# Nanobody substitutions against an LprI family lysozyme inhibitor

The surface this nanobody covers is a mostly helical face, rich in alanine, with an adjoining loop. It belongs to a lysozyme inhibitor LprI family protein from Pleomorphomonadaceae, and the sequence may be just one domain. All structures and binding effects here are computed predictions, not measurements.

Target: MTVCRRVVFSVLALTMATLSPAAGRAADPSFDCDRPKGEIETLICGDDELAALDVELAKAFAGALARSAANNVQDLRSSQDDWVKARNACRQADDKRGCAIDAYRKRLGEI

Starting nanobody: QVQLQESGGGLVQPGGSLRLSCAASGTGSFSNVGGWYRQAPGKERELVASIIRSGITNYAESVEGRFTISRDNVKNTLYLQMNSLKPEDTAMYYCRDLWDGSWGQGTQVTVSS

In silico complex, binder last:
Amino acid sequence: MTVCRRVVFSVLALTMATLSPAAGRAADPSFDCDRPKGEIETLICGDDELAALDVELAKAFAGALARSAANNVQDLRSSQDDWVKARNACRQADDKRGCAIDAYRKRLGEI
Amino acid sequence: QVQLQESGGGLVQPGGSLRLSCAASGTGSFSNVGGWYRQAPGKERELVASIIRSGITNYAESVEGRFTISRDNVKNTLYLQMNSLKPEDTAMYYCRDLWDGSWGQGTQVTVSS
């Protein structure tokens, strides 16, 4: 009874839980982390930096769509699909995390 | 093809609030990215806010902290809550399905004392 409370106050690690707002409801990347499609999406779901880069890219891409005339939207959608395939090919890299980070940063510079 | 209908515009005093709605129908309505734009007289149409299917939002600097975009997935309706309205917010407001490129007809918002 009392002992359990002492374990709870060791909650210093839970300062990290407050930092883990990723365990929060809305800070997911742009895709469904309950059903990740392959190894790279699984990696992104478990990594705060990659998830933040994914959110940043999703915002940038929505902005690109917003600036586009209707006739250019298909090209943007197609280029994004190609980029997603290239990002997911990072499963073949020795440093999968570094590969994915580089893919996101490069794409952010392109759009 | 997505069809969009805005409502909720009107005349309001500075500091007031309005909530715009955009009812969508058709295949794939707001399934990916939706947004609100505005166009003041003599100005180009500008993006006000956008929201993607996961709930990630984006706001123009001039409205951040005052406006909130949201979506009801059951009703296929896009909302814009506009608080602390200023005369500079006076414009025709349009919703858009950014994935399809379709536009609504617009609803007028006028902020005047």

Numbering is sequential along each chain, not an antibody scheme. Initially, the nanobody's CDR2 lies against target Ser30, Val55 and Lys59, its CDR3 meets Leu65, Ala66, Ser68 and Arg77, and its framework rests on Ala66. Each round makes substitutions in the baseline, the best nanobody so far.

## Round 1: p.Ser50Lys/p.Trp99Phe

The p.Ser50Lys/p.Trp99Phe variant ranks lower than the starting design. In the baseline, Ser50 in CDR2 grazes target Ala62, while Trp99 in CDR3 lies against target Leu65 and Arg77. The variant has no reliable placement, so a poorly accommodated lysine charge and a smaller ring both remain possible causes.

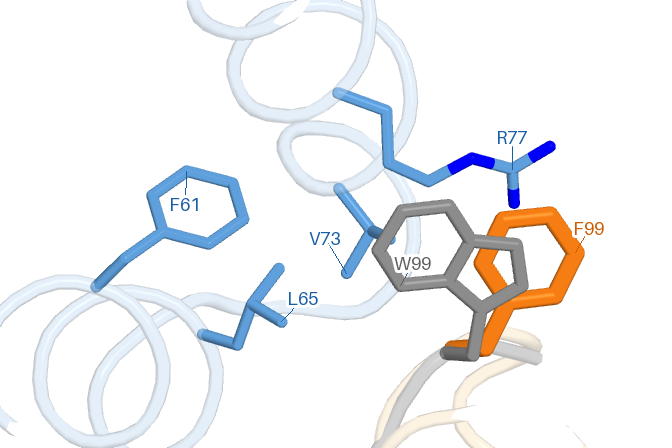
p.Trp99Phe overlaid on the baseline pose near target Leu65 and Arg77, with the old side chain gray, the new one orange and target residues blue. Here and below, any dashes link polar atoms that lie close in one sampled model; a bond that most other predictions lack is treated as absent in the text.

## Round 2: p.Ile52Leu/p.Leu98Phe

Combining p.Ile52Leu with p.Leu98Phe gives a predicted gain. Position 52 in CDR2 trades target Ser30 for Ala58, and Phe98 in CDR3 keeps leucine's contacts with target Leu65 and Ala66. Nanobody Arg96 adds a hydrogen bond to the Leu65 backbone. Better nonpolar fit is plausible, though neither substitution can take sole credit. Both enter the baseline.

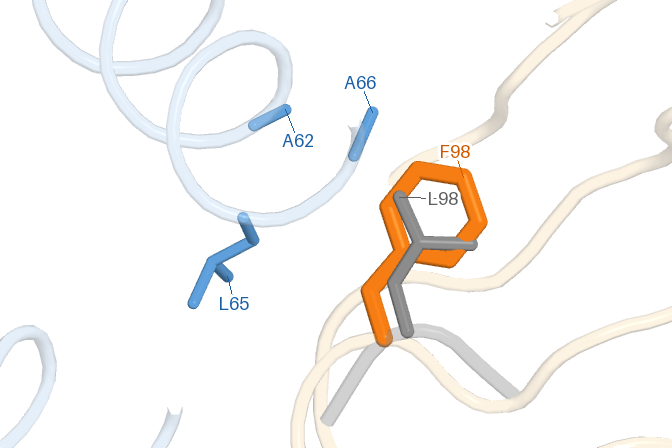
p.Leu98Phe beside target Ala62, Leu65 and Ala66.

## Round 3: p.Ser54Tyr

With p.Ser54Tyr, predicted affinity is essentially unchanged. Serine at this CDR2 position only brushes target Ser30, whereas tyrosine spreads over Ser30, Phe31 and Asp32. Framework Leu47 loses its contact with target Ala66, which may offset that. The baseline keeps serine.

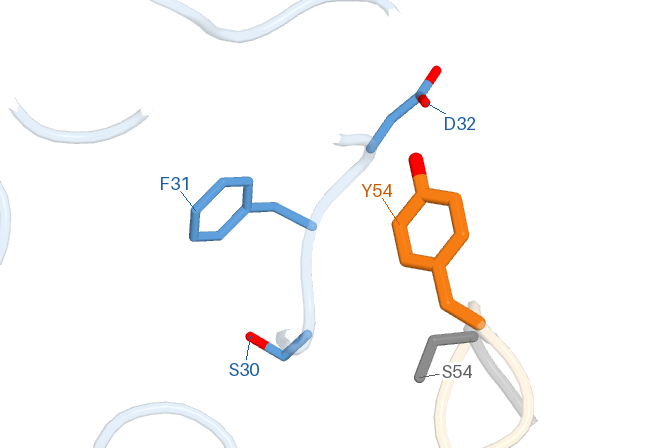
p.Ser54Tyr with target Ser30, Phe31 and Asp32.

## Round 4: p.Arg96Tyr

The p.Arg96Tyr variant is a far poorer predicted binder. Arg96 in CDR3 hydrogen-bonds to the backbone of target Leu65, Ala66 and Ser68, where a helix gives way to a loop. The variant cannot be placed confidently, probably because one hydroxyl cannot replace arginine's several donors.

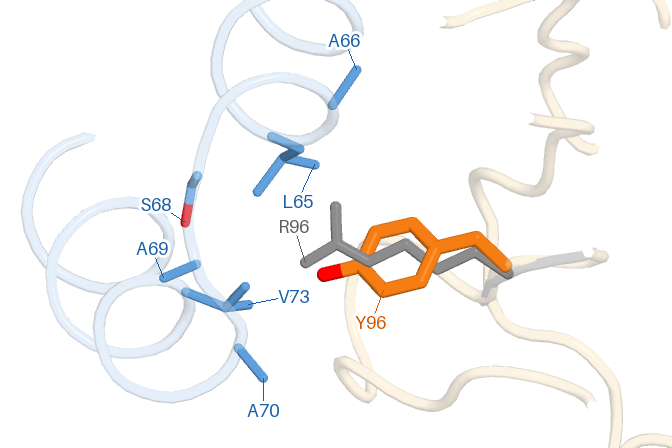
p.Arg96Tyr overlaid on the baseline pose near target Leu65, Ala66 and Ser68.

## Round 5: p.Leu52Asp/p.Arg96Gln

A large predicted loss follows p.Leu52Asp/p.Arg96Gln. Aspartate puts a charge where leucine meets the methyl group of target Ala58, and glutamine is shorter than arginine and neutral. Either could explain why no dependable pose emerges.

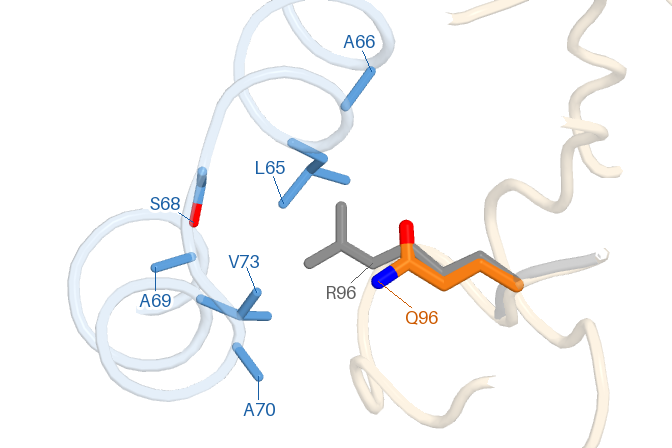
p.Arg96Gln overlaid on the baseline pose near target Leu65, Ala66 and Ser68.

## Round 6: p.Phe98Trp

On its own, p.Phe98Trp ranks far lower, and its binding mode is unresolved. Both leucine and phenylalanine fit against target Leu65 and Ala66, so the larger indole may exceed the available space.

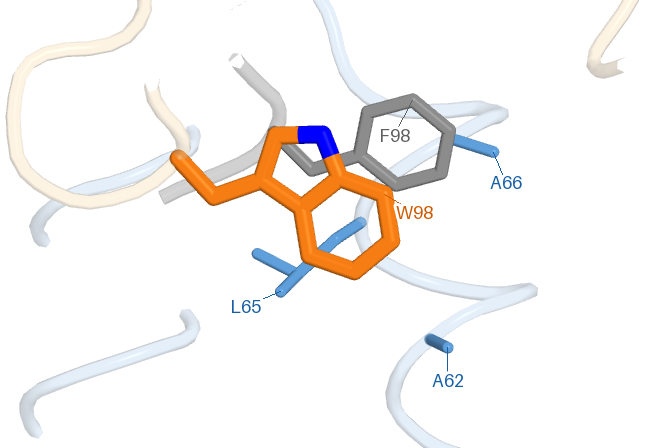
p.Phe98Trp near target Ala62, Leu65 and Ala66.

## Round 7: p.Leu52Met/p.Phe98Tyr

By the model, p.Leu52Met/p.Phe98Tyr is much less likely to bind, and no trustworthy complex results. Methionine brings more flexibility to the contact with target Ala58, while tyrosine adds a hydroxyl to the ring beside target Leu65 and Ala66. Crowding at 98 would fit round 6, but methionine could also be responsible.

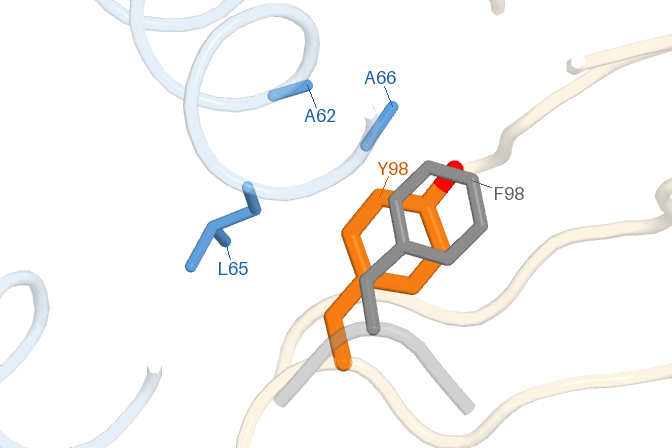
p.Phe98Tyr near target Ala62, Leu65 and Ala66.

## Round 8: p.Arg96Lys

Predicted affinity is far lower with p.Arg96Lys. Lysine keeps the positive charge, yet the pose becomes uncertain. This suggests that bonding to the backbone of target Leu65, Ala66 and Ser68 depends on arginine's broad, flat guanidinium group.

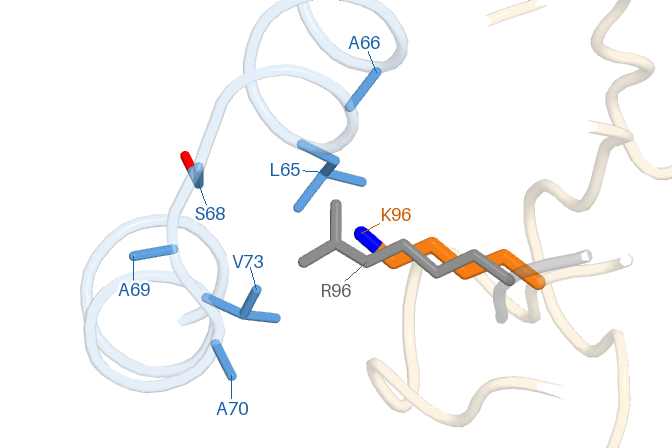
p.Arg96Lys near target Leu65, Ala66 and Ser68.

## Round 9: p.Gly101Arg

Introducing p.Gly101Arg brings a large predicted loss. Gly101 in CDR3 only skims target Ala70 and Val73, and the variant has no convincing placement. A long side chain may not fit, or the loop may need glycine's flexibility.

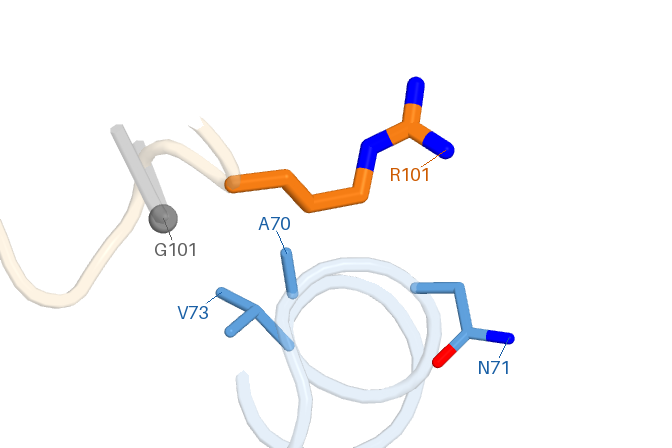
p.Gly101Arg overlaid on the baseline pose near target Ala70, Asn71 and Val73.

## Round 10: p.Arg96His/p.Trp99Tyr

The pair p.Arg96His/p.Trp99Tyr ranks far below the baseline and yields no reliable complex. Histidine lacks arginine's reach toward the target backbone, and tyrosine shrinks the ring lying against target Phe61 and Arg77. Earlier rounds point to position 96, though this one cannot separate the two.

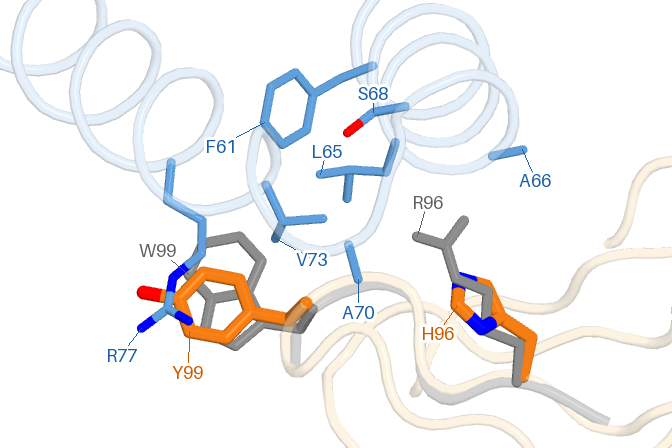
p.Arg96His/p.Trp99Tyr overlaid on the baseline pose near target Phe61, Leu65, Ala66, Ser68 and Arg77.

## Round 11: p.Ser54Asp/p.Ile56Leu

The p.Ser54Asp/p.Ile56Leu variant is a poorer predicted binder. Ile56 in CDR2 bridges target Ser30, Val55 and Lys59, and leucine branches differently. Aspartate, meanwhile, adds negative charge near a target loop carrying Asp28 and Asp32. With the pose uncertain, both shape and repulsion are conjectures.

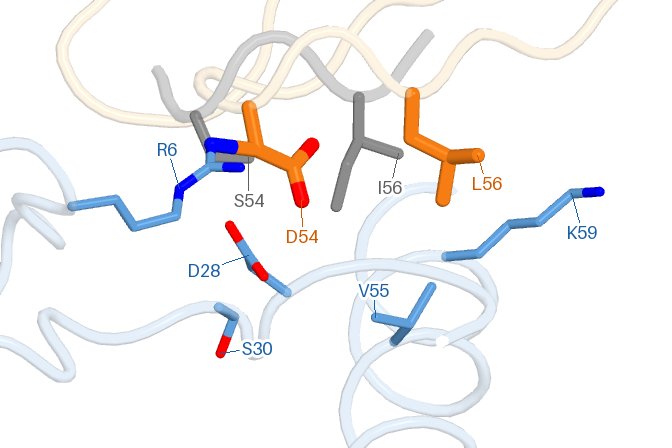
p.Ser54Asp/p.Ile56Leu near target Asp28, Ser30, Val55 and Lys59.

## Round 12: p.Ser50Phe

Predicted affinity is far higher with p.Ser50Phe. Serine makes no consistent target contact, whereas phenylalanine settles against target Lys59 and Ala62. Alanine leaves room for a ring and lysine offers a hydrocarbon stem, so the substitution probably fills a gap with nonpolar contact. Phe50 joins the baseline.

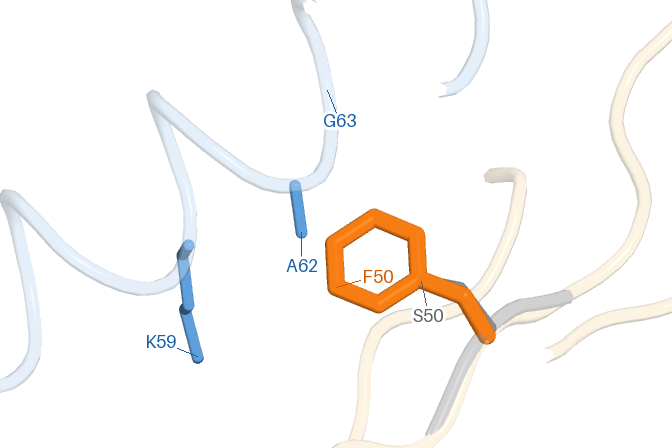
p.Ser50Phe beside target Lys59, Ala62 and Gly63.

## Round 13: p.Trp99Glu

The p.Trp99Glu substitution ranks lower. Tryptophan lies against target Phe61, Leu65 and Arg77, and its backbone hydrogen-bonds to Arg77. Glutamate exchanges all of this for a salt bridge with Arg77, which apparently does not repay the loss.

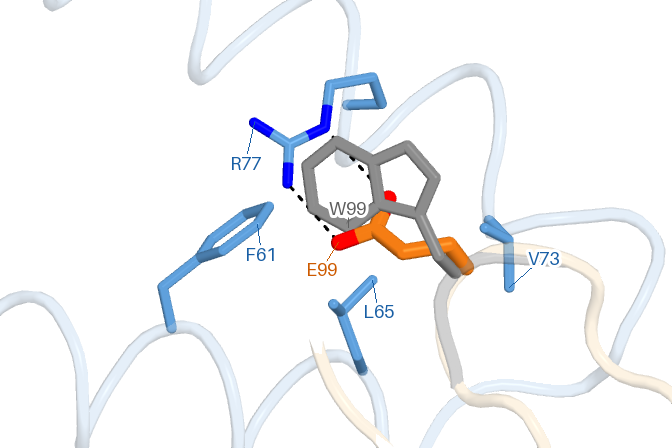
p.Trp99Glu with target Phe61, Leu65, Val73 and Arg77.

## Round 14: p.Ile56Ser/p.Asp100Leu

Together, p.Ile56Ser and p.Asp100Leu make a much poorer predicted binder. Serine removes most of the side chain spanning target Ser30, Val55 and Lys59. Leucine replaces a CDR3 aspartate that has only marginal contact with target Val73. The variant's placement is unclear, as is each substitution's share of the loss.

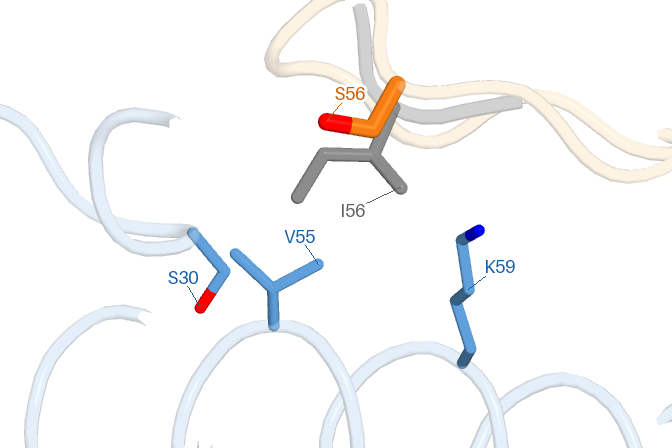
p.Ile56Ser overlaid on the baseline pose near target Ser30, Val55 and Lys59.

## Round 15: p.Ile56Pro/p.Trp99Tyr

The p.Ile56Pro/p.Trp99Tyr variant ranks about level with the baseline. Proline keeps target Val55 and Lys59 but loses Ser30, while the backbone of nanobody Thr57 gains a hydrogen bond to Lys59. Tyr99 preserves tryptophan's contacts, so this smaller ring appears sufficient. Neither substitution is carried forward from this round.

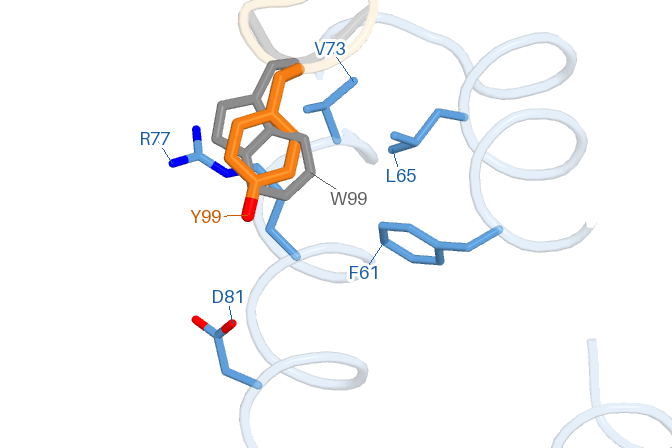
p.Trp99Tyr with target Phe61, Leu65 and Arg77.

## Round 16: p.Ile56Val

Trying p.Ile56Val gives a predicted loss. One carbon shorter, valine still meets target Val55 and Lys59 but no longer reaches Ser30. Proline also lost that contact, though the new hydrogen bond or the accompanying Tyr99 may have compensated.

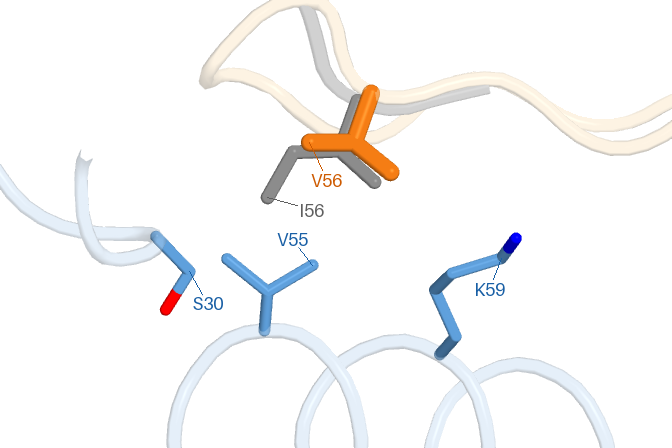
p.Ile56Val with target Ser30, Val55 and Lys59.

## Round 17: p.Phe50Ser/p.Leu52Thr

With p.Phe50Ser/p.Leu52Thr, the design is far less likely to bind, by the model. Ser50 loses target Lys59 and only grazes Ala62, while Thr52 lets go of target Ala58. Undoing round 12 could explain much of the drop, leaving threonine's own cost unknown.

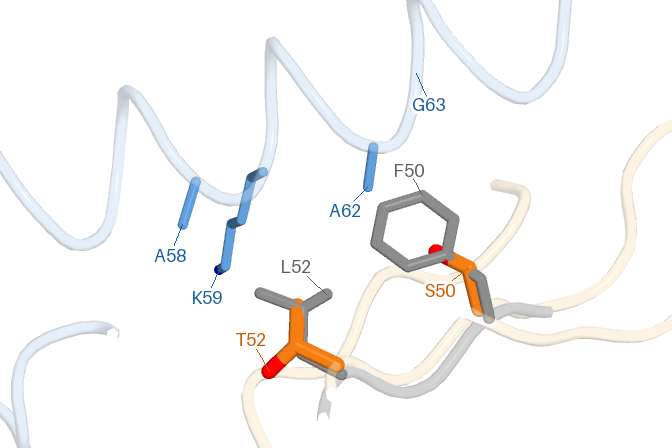
p.Phe50Ser/p.Leu52Thr near target Ala58, Lys59 and Ala62.

## Round 18: p.Ser54Tyr/p.Trp99Tyr

The p.Ser54Tyr/p.Trp99Tyr variant is a better predicted binder. Position 54 moves from target Ser30 to Phe31 and Asp32. Tyr99 retains target Phe61, Leu65 and Arg77, including the hydrogen bond from its own backbone. Wider loop coverage may help, but Tyr54 made little difference on an earlier baseline, so the credit stays with the pair. Both are kept.

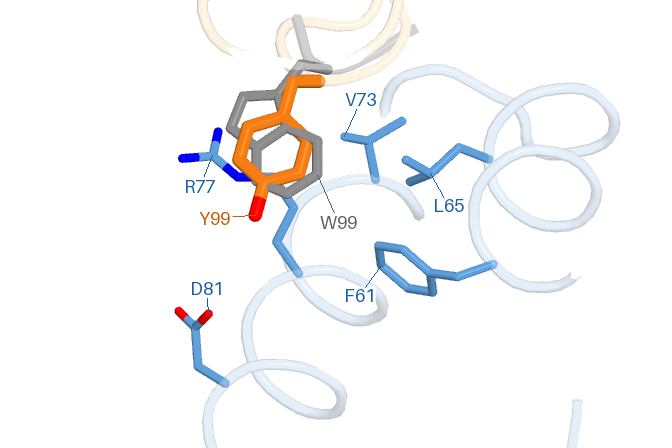
p.Trp99Tyr beside target Phe61, Leu65 and Arg77.

## The resulting design

Round 18 gives the best design overall, carrying p.Ser50Phe/p.Ile52Leu/p.Ser54Tyr/p.Leu98Phe/p.Trp99Tyr. It ranks far higher than the start, and its interface is modelled with confidence.

Final nanobody: QVQLQESGGGLVQPGGSLRLSCAASGTGSFSNVGGWYRQAPGKERELVAFILRYGITNYAESVEGRFTISRDNVKNTLYLQMNSLKPEDTAMYYCRDFYDGSWGQGTQVTVSS

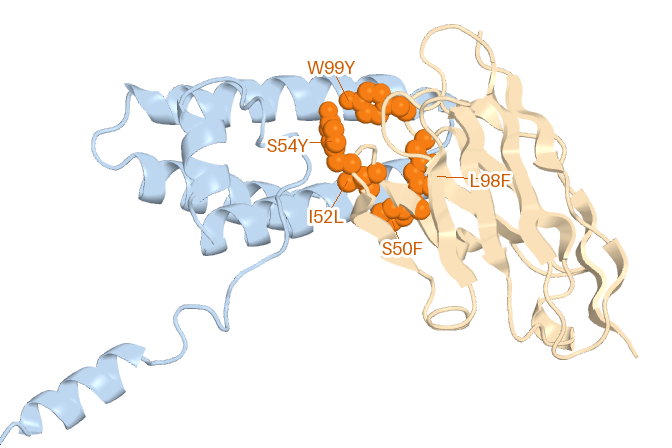
The final complex, with the target pale blue, the nanobody pale orange and side chains that differ from the start as orange spheres.

## What this target wants from a binder

The predictions favor a largely nonpolar surface with one specific polar anchor. That anchor is nanobody Arg96, bonded to the backbone of target Leu65, Ala66 and Ser68. Every variant replacing it ranks far lower, even with lysine.

In CDR2, the clearest predicted gain comes from Phe50 over target Lys59 and Ala62. The favored neighbors are Leu52 against Ala58 and Ile56 across Ser30, Val55 and Lys59. Tyr54, kept together with Tyr99, extends coverage to target Phe31 and Asp32.

In CDR3, the predictions favor a moderately sized hydrophobic residue at 98, here phenylalanine, against target Leu65 and Ala66. They favor tyrosine or tryptophan at 99, against target Phe61, Leu65 and Arg77. Nanobody Val33 on target Ala62, and framework Tyr37 and Leu47 on Ala66, complete the interface, though none of the three is varied.

The single substitutions argue against tryptophan at 98, arginine at 101, valine at 56, and trading the ring at 99 for a salt bridge. Charges at 50, 52 and 54 also look unfavorable in the predictions, but that evidence comes only from paired substitutions.